Researcher: The target is an SNF2-related protein from Bacillales, possibly just one domain of it: MVPETLHARLRDYQHFGFQWLKTLAHYRLGGILADDMGLGKTLQAITYLLSEKADETRKAKTSLIVVPASLVYNWKSEFEKYAPDLDVAVVYGTPEERGECLRDRTPDVFITSYPLLRHDLELYESMEFDSLILDEAQAIKNHLTKTASAVKTIKAGKRFALSGTPIENSLDELWSIFEAVLPGFFQNQRSSRIYLSLK

The starting design is an 89-residue minibinder: MSFKEQVKEYKKELKEAVEAYKEIKDEDDDDSEKVKKAIERVEDYAEEIKEVLEALEDDDDDDEEKREFSLNWLEVLLKALIKELKQLA

This is the structural model for those sequences.
Amino acid sequence: MVPETLHARLRDYQHFGFQWLKTLAHYRLGGILADDMGLGKTLQAITYLLSEKADETRKAKTSLIVVPASLVYNWKSEFEKYAPDLDVAVVYGTPEERGECLRDRTPDVFITSYPLLRHDLELYESMEFDSLILDEAQAIKNHLTKTASAVKTIKAGKRFALSGTPIENSLDELWSIFEAVLPGFFQNQRSSRIYLSLK
Amino acid sequence: MSFKEQVKEYKKELKEAVEAYKEIKDEDDDDSEKVKKAIERVEDYAEEIKEVLEALEDDDDDDEEKREFSLNWLEVLLKALIKELKQLA
Repeated sequence: MVPETLHARLRDYQHFGFQWLKTLAHYRLGGILADDMGLGKTLQAITYLLSEKADETRKAKTSLIVVPASLVYNWKSEFEKYAPDLDVAVVYGTPEERGECLRDRTPDVFITSYPLLRHDLELYESMEFDSLILDEAQAIKNHLTKTASAVKTIKAGKRFALSGTPIENSLDELWSIFEAVLPGFFQNQRSSRIYLSLK
Repeated sequence: MSFKEQVKEYKKELKEAVEAYKEIKDEDDDDSEKVKKAIERVEDYAEEIKEVLEALEDDDDDDEEKREFSLNWLEVLLKALIKELKQLA
């Protein structure tokens, strides 16, 4: 159900995307939300996170959003606009300041960037998140990169990738994104090929 | 100093830091795990700064709050990058 505290009214496709995230979360699955309209995926994810705040059965209360550096402010601004009831912490600053933020705060959401996540990875080792959300997941489309490896080590109960572009003709991109959101689901490249042959 | 002049100044500083990094990297014969991790941190900071600068150059938005946030972020990242380079040298 869309939270009453959401400061927005969802369009039909956004409501469907929200319902999709809720369904995947219910089954403890990961997934990809593709949205080529550009503005809808952020609101869908914020709606999902706000709705999950009411779920008292969660093991962890804090979720993590990882985005390109250029999008950090936009996400911060969208949370302030649409879900002011969520406590959101942006993890930026000096390494000491980021460490203090991660140790001393228990917000509803942390926002960080892909390079800073990679730099701070040891700080995340003792943490577990309710949801991990990856925006512009092309940052991890090459599964051999250190960024893709870092994302895989983050502990989260539910894992989602948001994409603003359709996934087409790129088996390596699809493989890398699925490894990030469904770790271990495809145990080897043969499992990946079997999955794609079902299309 | 105007916003555009500040962005240009940060671009110049990033360019100089990258050139210094390349000279250090070319002369480094230490393959220790500590040095490898420091190289990774330098590359991470440089990538972050580059992404923020590129977004600011293409931004027609007059949002003063966004500009101030981004400039503060750049300043912190550049100081961190320079600190790592000094430790490598």

Where does it sit?

Modeller: Its second and third helices cover a mostly helical site, including target Ala69 to Tyr73, the loop around Tyr92, and Pro115 to His119. Every structure and outcome here is predicted, and none is measured.

Researcher: The first round makes Ala55Glu and Lys66Arg in the binder. Would you anticipate weaker binding than the start?

Modeller: Yes, weaker binding is anticipated. Binder Ala55 rests against target Ser70, and binder Lys66 against target Tyr73. The variant has no reliable placement, so crowding by the larger side chains is only a guess. The start remains the baseline, our best design so far.

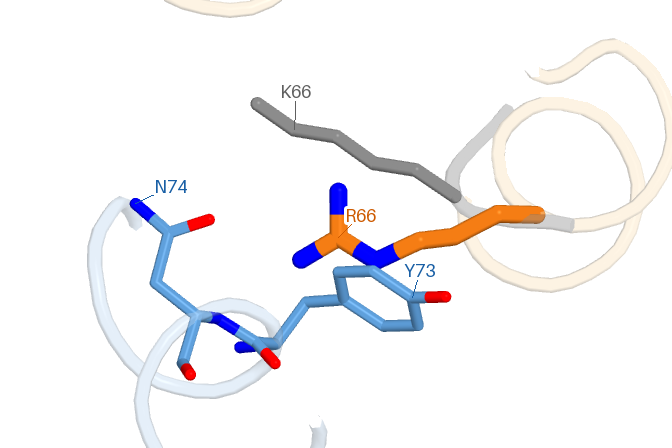
Lys66Arg near target Tyr73 and Asn74, with the old side chain gray, the new orange and target residues blue. The close-ups each come from a single predicted structure, whose polar contacts are dashed; a bond that most other predictions lack is treated as absent in the text.

Researcher: My colleague thinks Glu48Lys with Phe69Trp binds more poorly. Do you agree?

Modeller: The prediction does. Binder Glu48 hydrogen-bonds to target Ser113, while binder Phe69 nestles among target Val72, Tyr73, Lys76 and Tyr92. The new contacts are uncertain; either the reversed charge or the bigger ring could be responsible.

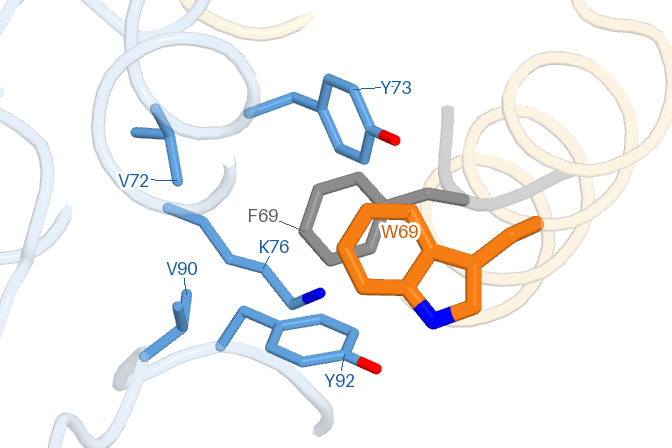
Phe69Trp overlaid on the baseline pose, among target Val72, Tyr73, Lys76 and Tyr92.

Researcher: Tighter or looser after Glu48Ala and Val76Lys?

Modeller: Much tighter, as modelled, and both enter the baseline. Ala48 trades the glutamate's contacts with target Ala69, Ser113 and Leu116 for packing against Pro115, perhaps avoiding the cost of burying a charge. Binder Lys76 keeps valine's contacts with target Gly93 and Thr94 and adds a salt bridge to Glu97. Binder Glu51 and Leu77 also gain contacts with target Ser70 and Leu116, respectively. Neither mutation can take sole credit.

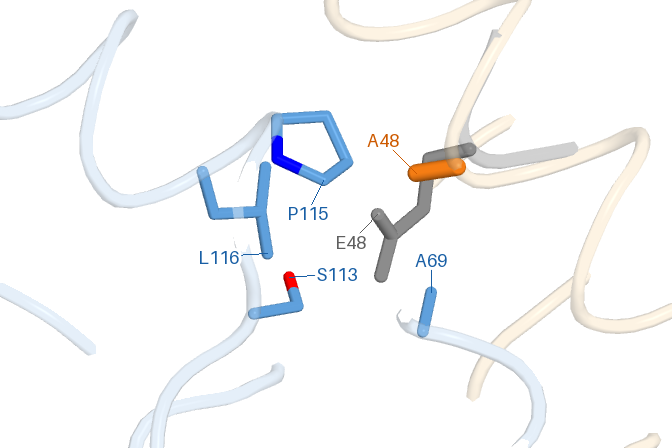
Glu48Ala beside target Ala69, Ser113, Pro115 and Leu116.

Researcher: Is Glu51Asp with Ala55Val likely to gain or lose affinity?

Modeller: It is predicted to lose a great deal, leaving no dependable pose. Binder Glu51 hydrogen-bonds to the backbone of target Ala69, which the shorter aspartate may not reach. Branched valine may also crowd target Ser70.

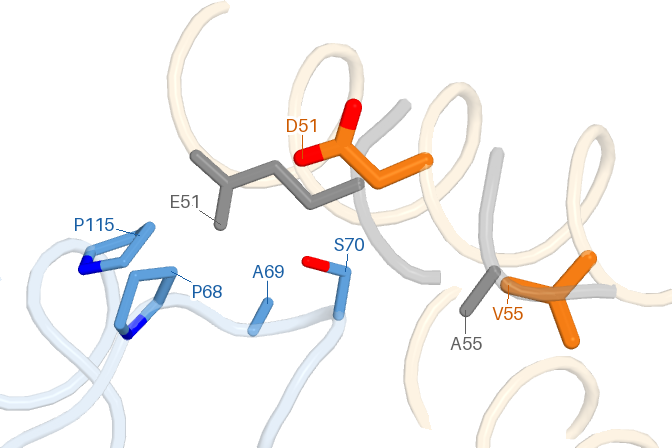
Glu51Asp and Ala55Val near target Pro68, Ala69 and Ser70.

Researcher: Do Ala55Tyr and Lys76Leu undermine what the baseline does well?

Modeller: Yes, severely, in the prediction. Leucine cannot form the salt bridge to target Glu97, and tyrosine may be too large beside target Ser70. Both are inferences, since the variant's placement is unresolved.

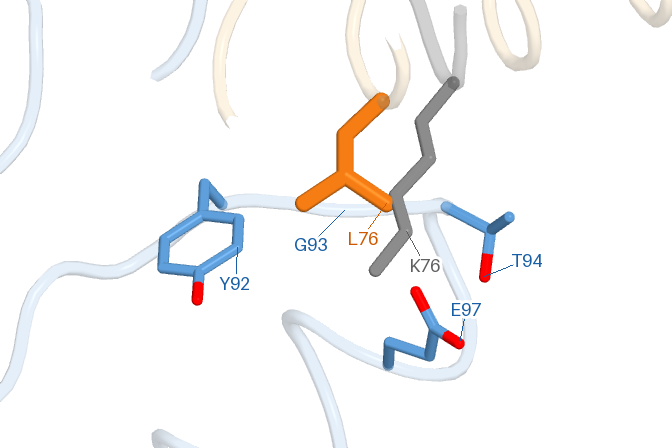
Lys76Leu beside target Gly93, Thr94 and Glu97.

Researcher: Would you expect Glu51Tyr with Lys83Leu to bind less well?

Modeller: Yes, far weaker binding is expected, with no clear docking. Binder Lys83 has no lasting target contact, so suspicion falls on replacing the glutamate beside target Ala69 and Ser70.

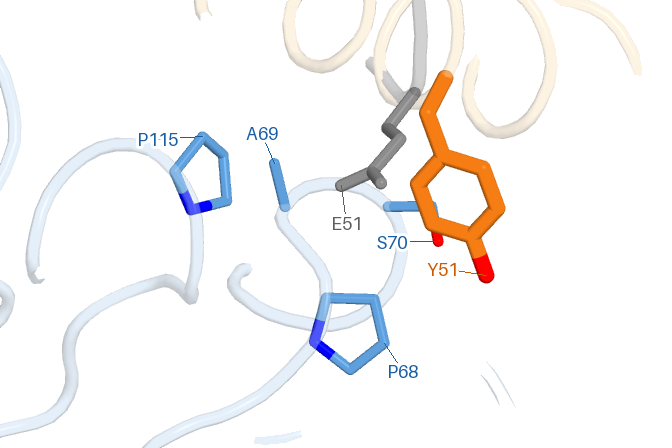
Glu51Tyr overlaid on the baseline pose, near target Ala69 and Ser70.

Researcher: Next, Glu51Tyr comes with Lys76Asn. My colleague suspects poorer binding. Your opinion?

Modeller: Far poorer, by prediction. Although the new contacts are unknown, the pair plausibly sacrifices both the hydrogen bond to target Ala69 and the salt bridge to target Glu97, since asparagine is short and neutral.

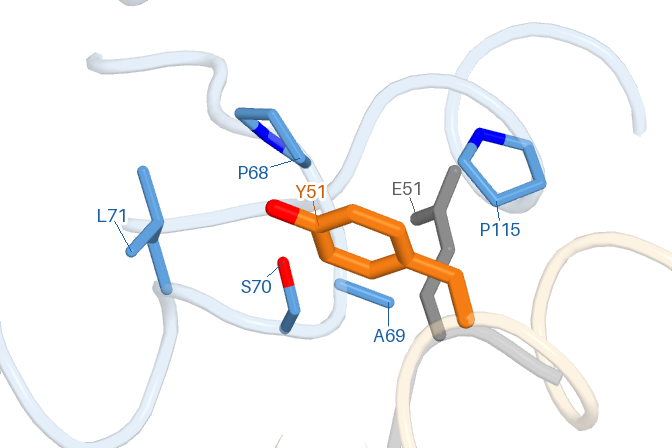
Glu51Tyr overlaid on the baseline pose, near target Ala69, Ser70 and Leu71.

Researcher: Tighter or looser with Glu51Phe and Lys83Ile?

Modeller: Much looser, as computed, and without a settled pose. Phenylalanine's ring cannot replace the glutamate's hydrogen bond. That fits the tyrosine results, though each has a companion mutation.

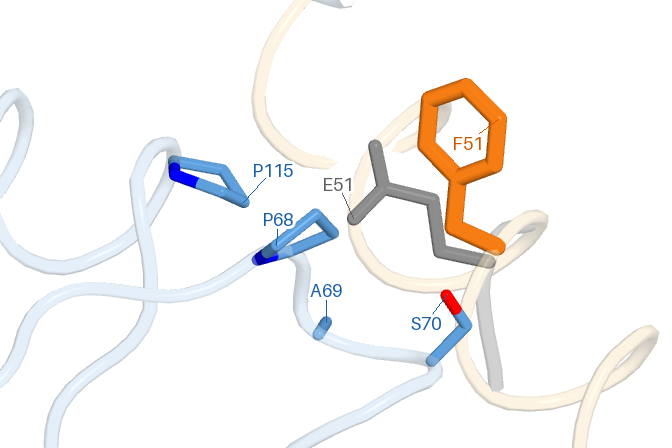
Glu51Phe overlaid on the baseline pose, near target Pro68, Ala69 and Ser70.

Researcher: How do you assess Val52Leu with Leu77Ala: affinity gained or lost?

Modeller: A large loss is predicted. Binder Val52 only grazes target Ala69, while binder Leu77 lies against target Leu116. Alanine probably gives up that hydrophobic contact, and leucine at 52 may lack room, but no trustworthy pose confirms either.

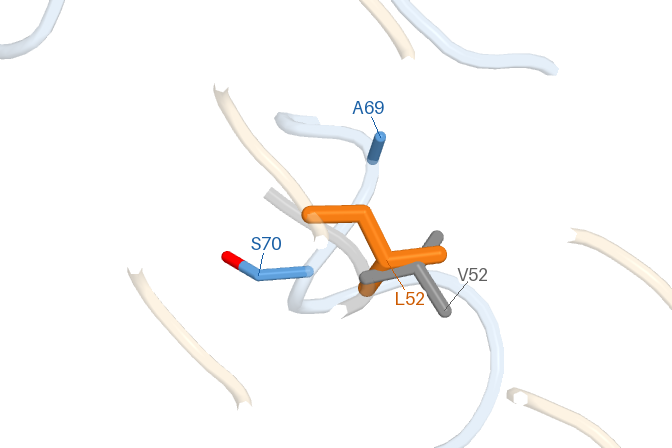
Val52Leu beside target Ala69 and Ser70.

Researcher: Do Arg41Lys and Ala48Asn undermine the baseline?

Modeller: Yes, modelled binding falls sharply and the placement becomes uncertain. Binder Arg41 leans on target His119, where lysine would keep the charge but lose the flat guanidinium group. Asparagine may be too polar or bulky against target Pro115.

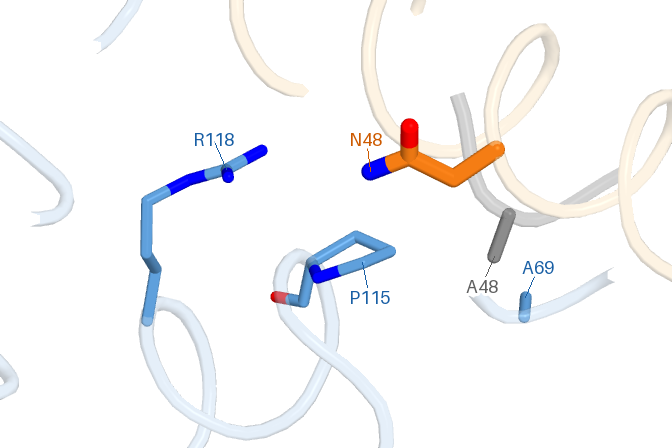
Ala48Asn overlaid on the baseline pose, near target Ala69, Pro115 and Arg118.

Researcher: Would you anticipate weaker binding from Asp63Asn with Ala80Ser?

Modeller: No, better binding is anticipated, and both are carried forward. Binder loop residue 63 skims target Tyr73 before and after. Ser80 brushes target Pro95, where alanine has no steady contact, and binder Tyr45 regains a hydrogen bond to target His119. These small changes do not clearly explain the gain.

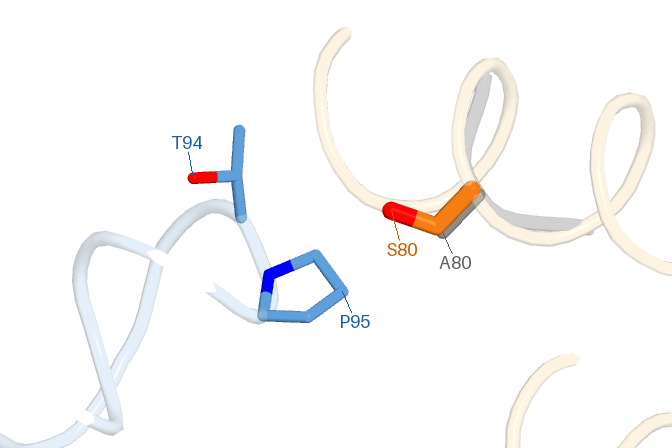
Ala80Ser beside target Thr94 and Pro95.

Researcher: My colleague expects Gln6Lys with Trp73Leu to bind more poorly. Is that so?

Modeller: Much more poorly, the prediction says, with no convincing pose. Binder Gln6, in the first helix, makes no steady contact, but Trp73 spans target Ala69, Val72, Tyr92 and Leu116. Leucine probably cannot cover that broad hydrophobic patch.

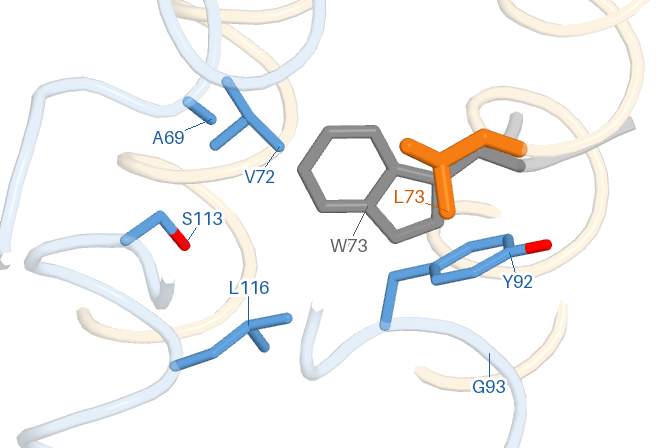
Trp73Leu overlaid on the baseline pose, among target Ala69, Val72, Tyr92 and Leu116.

Researcher: Tighter or looser after Asp58Asn, Asn63Asp and Trp73His?

Modeller: Far looser, as modelled, and the docking is unclear. Smaller, more polar histidine likely suits that same patch poorly. However, this round also reverts binder position 63 and removes a charge at 58, which has no steady target contact.

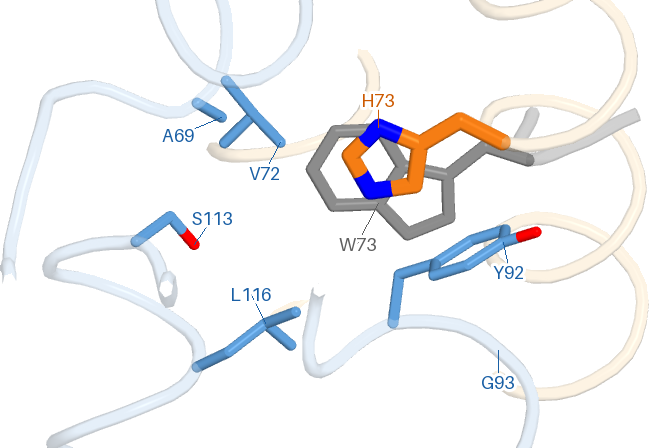
Trp73His among target Ala69, Val72, Tyr92 and Leu116.

Researcher: Should Tyr45Phe, Glu51His and Glu84Gly gain or lose affinity?

Modeller: They are expected to lose heavily. Binder Tyr45 hydrogen-bonds to target Arg98 and His119, and phenylalanine lacks the necessary hydroxyl. Histidine may miss the backbone of target Ala69, while glycine could loosen the third helix near target His119. The variant's contacts are too uncertain to distinguish these causes.

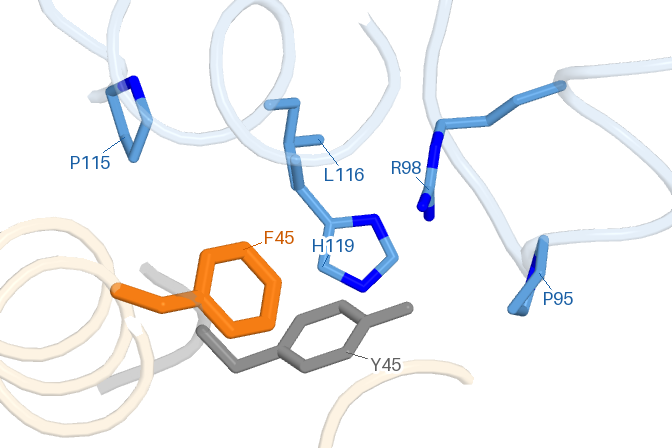
Tyr45Phe overlaid on the baseline pose, near target Arg98, Leu116 and His119.

Researcher: Do Glu40Asp, Leu53Ile and Ala89Gln undermine the baseline?

Modeller: No, they are predicted to build on it, and all are kept. Asp40 preserves the salt bridge to target Lys146, while binder positions 53 and 89 make no steady contact before or after. Binder Arg41 gains a hydrogen bond to the backbone of target His119, and binder Glu84 also bonds to that histidine. A subtle repositioning may help, but no single mutation explains it.

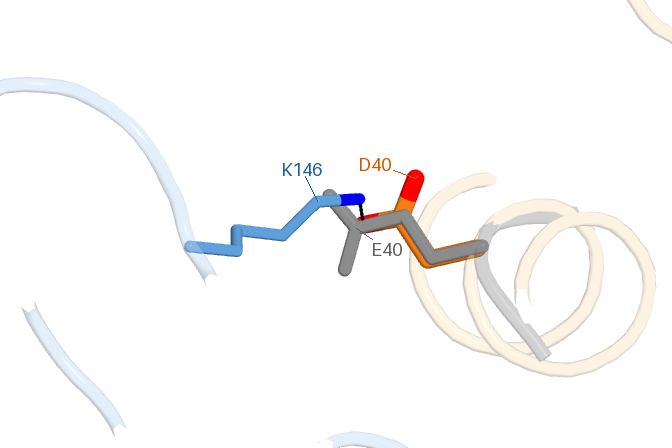
Glu40Asp beside target Lys146.

Researcher: Would you anticipate weaker binding with Asn72Trp and Leu77Met?

Modeller: Yes, far weaker binding is anticipated, without a reliable pose. Binder Asn72 only just reaches target Tyr92, where tryptophan may not fit. Flexible methionine may sit less snugly than leucine against target Leu116.

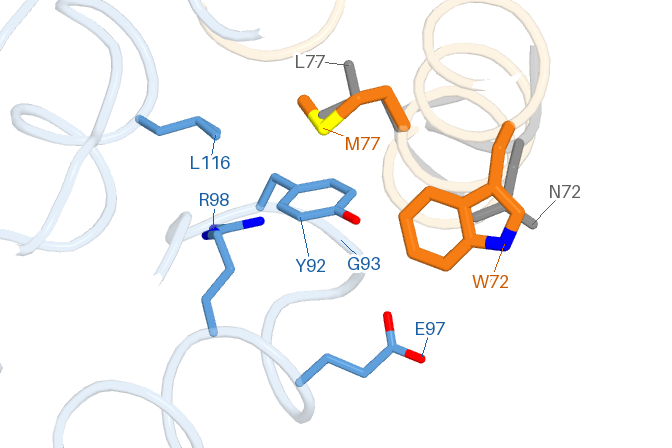
Leu77Met and Asn72Trp near target Tyr92, Gly93 and Leu116.

Researcher: My colleague thinks Ala48Ile with Leu77Tyr binds more poorly. What is your view?

Modeller: Much poorer binding is predicted. The baseline's alanine and leucine meet neighboring target residues, Pro115 and Leu116. Enlarging both could push the helices off that surface, though the new arrangement is undetermined.

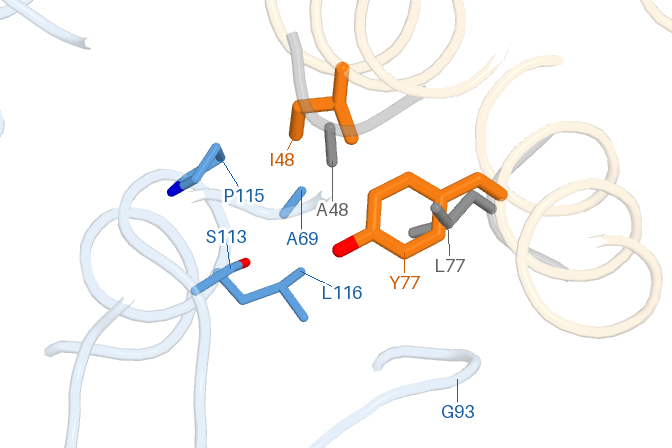
Ala48Ile and Leu77Tyr near target Ser113, Pro115 and Leu116.

Researcher: Which design is best overall?

Modeller: The one carrying Glu40Asp, Glu48Ala, Leu53Ile, Asp63Asn, Val76Lys, Ala80Ser and Ala89Gln. It has a confidently modelled interface and is predicted to bind far better than the start: MSFKEQVKEYKKELKEAVEAYKEIKDEDDDDSEKVKKAIDRVEDYAEAIKEVIEALEDDDDDNEEKREFSLNWLEKLLKSLIKELKQLQ

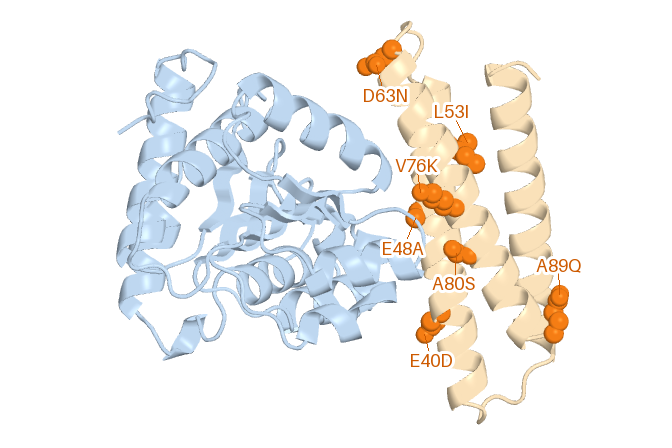
The final complex, with the target pale blue, the binder pale orange and mutated side chains as orange spheres.

Researcher: What does this target want from a binder?

Modeller: The predictions favor a hydrophobic center: binder Phe69 and Trp73 over target Val72 and Tyr92, binder Leu77 against target Leu116, and small alanines at 48 and 55 facing target Pro115 and Ser70.

Around it, they favor matched polar partners. Binder Glu51 reaches the backbone of target Ala69, while binder Tyr45 and Arg41 hydrogen-bond to target Arg98 and His119, respectively. Binder Lys76 pairs with target Glu97, and acids at binder 40, 44 and 47 meet target Lys146 and Arg118.

Because the mutations come in groups, individual preferences remain inferences. Still, the predictions argue against adding bulk at binder 48 or 55, shrinking Trp73, replacing Glu51 or Leu77, or removing the positive charge at 76.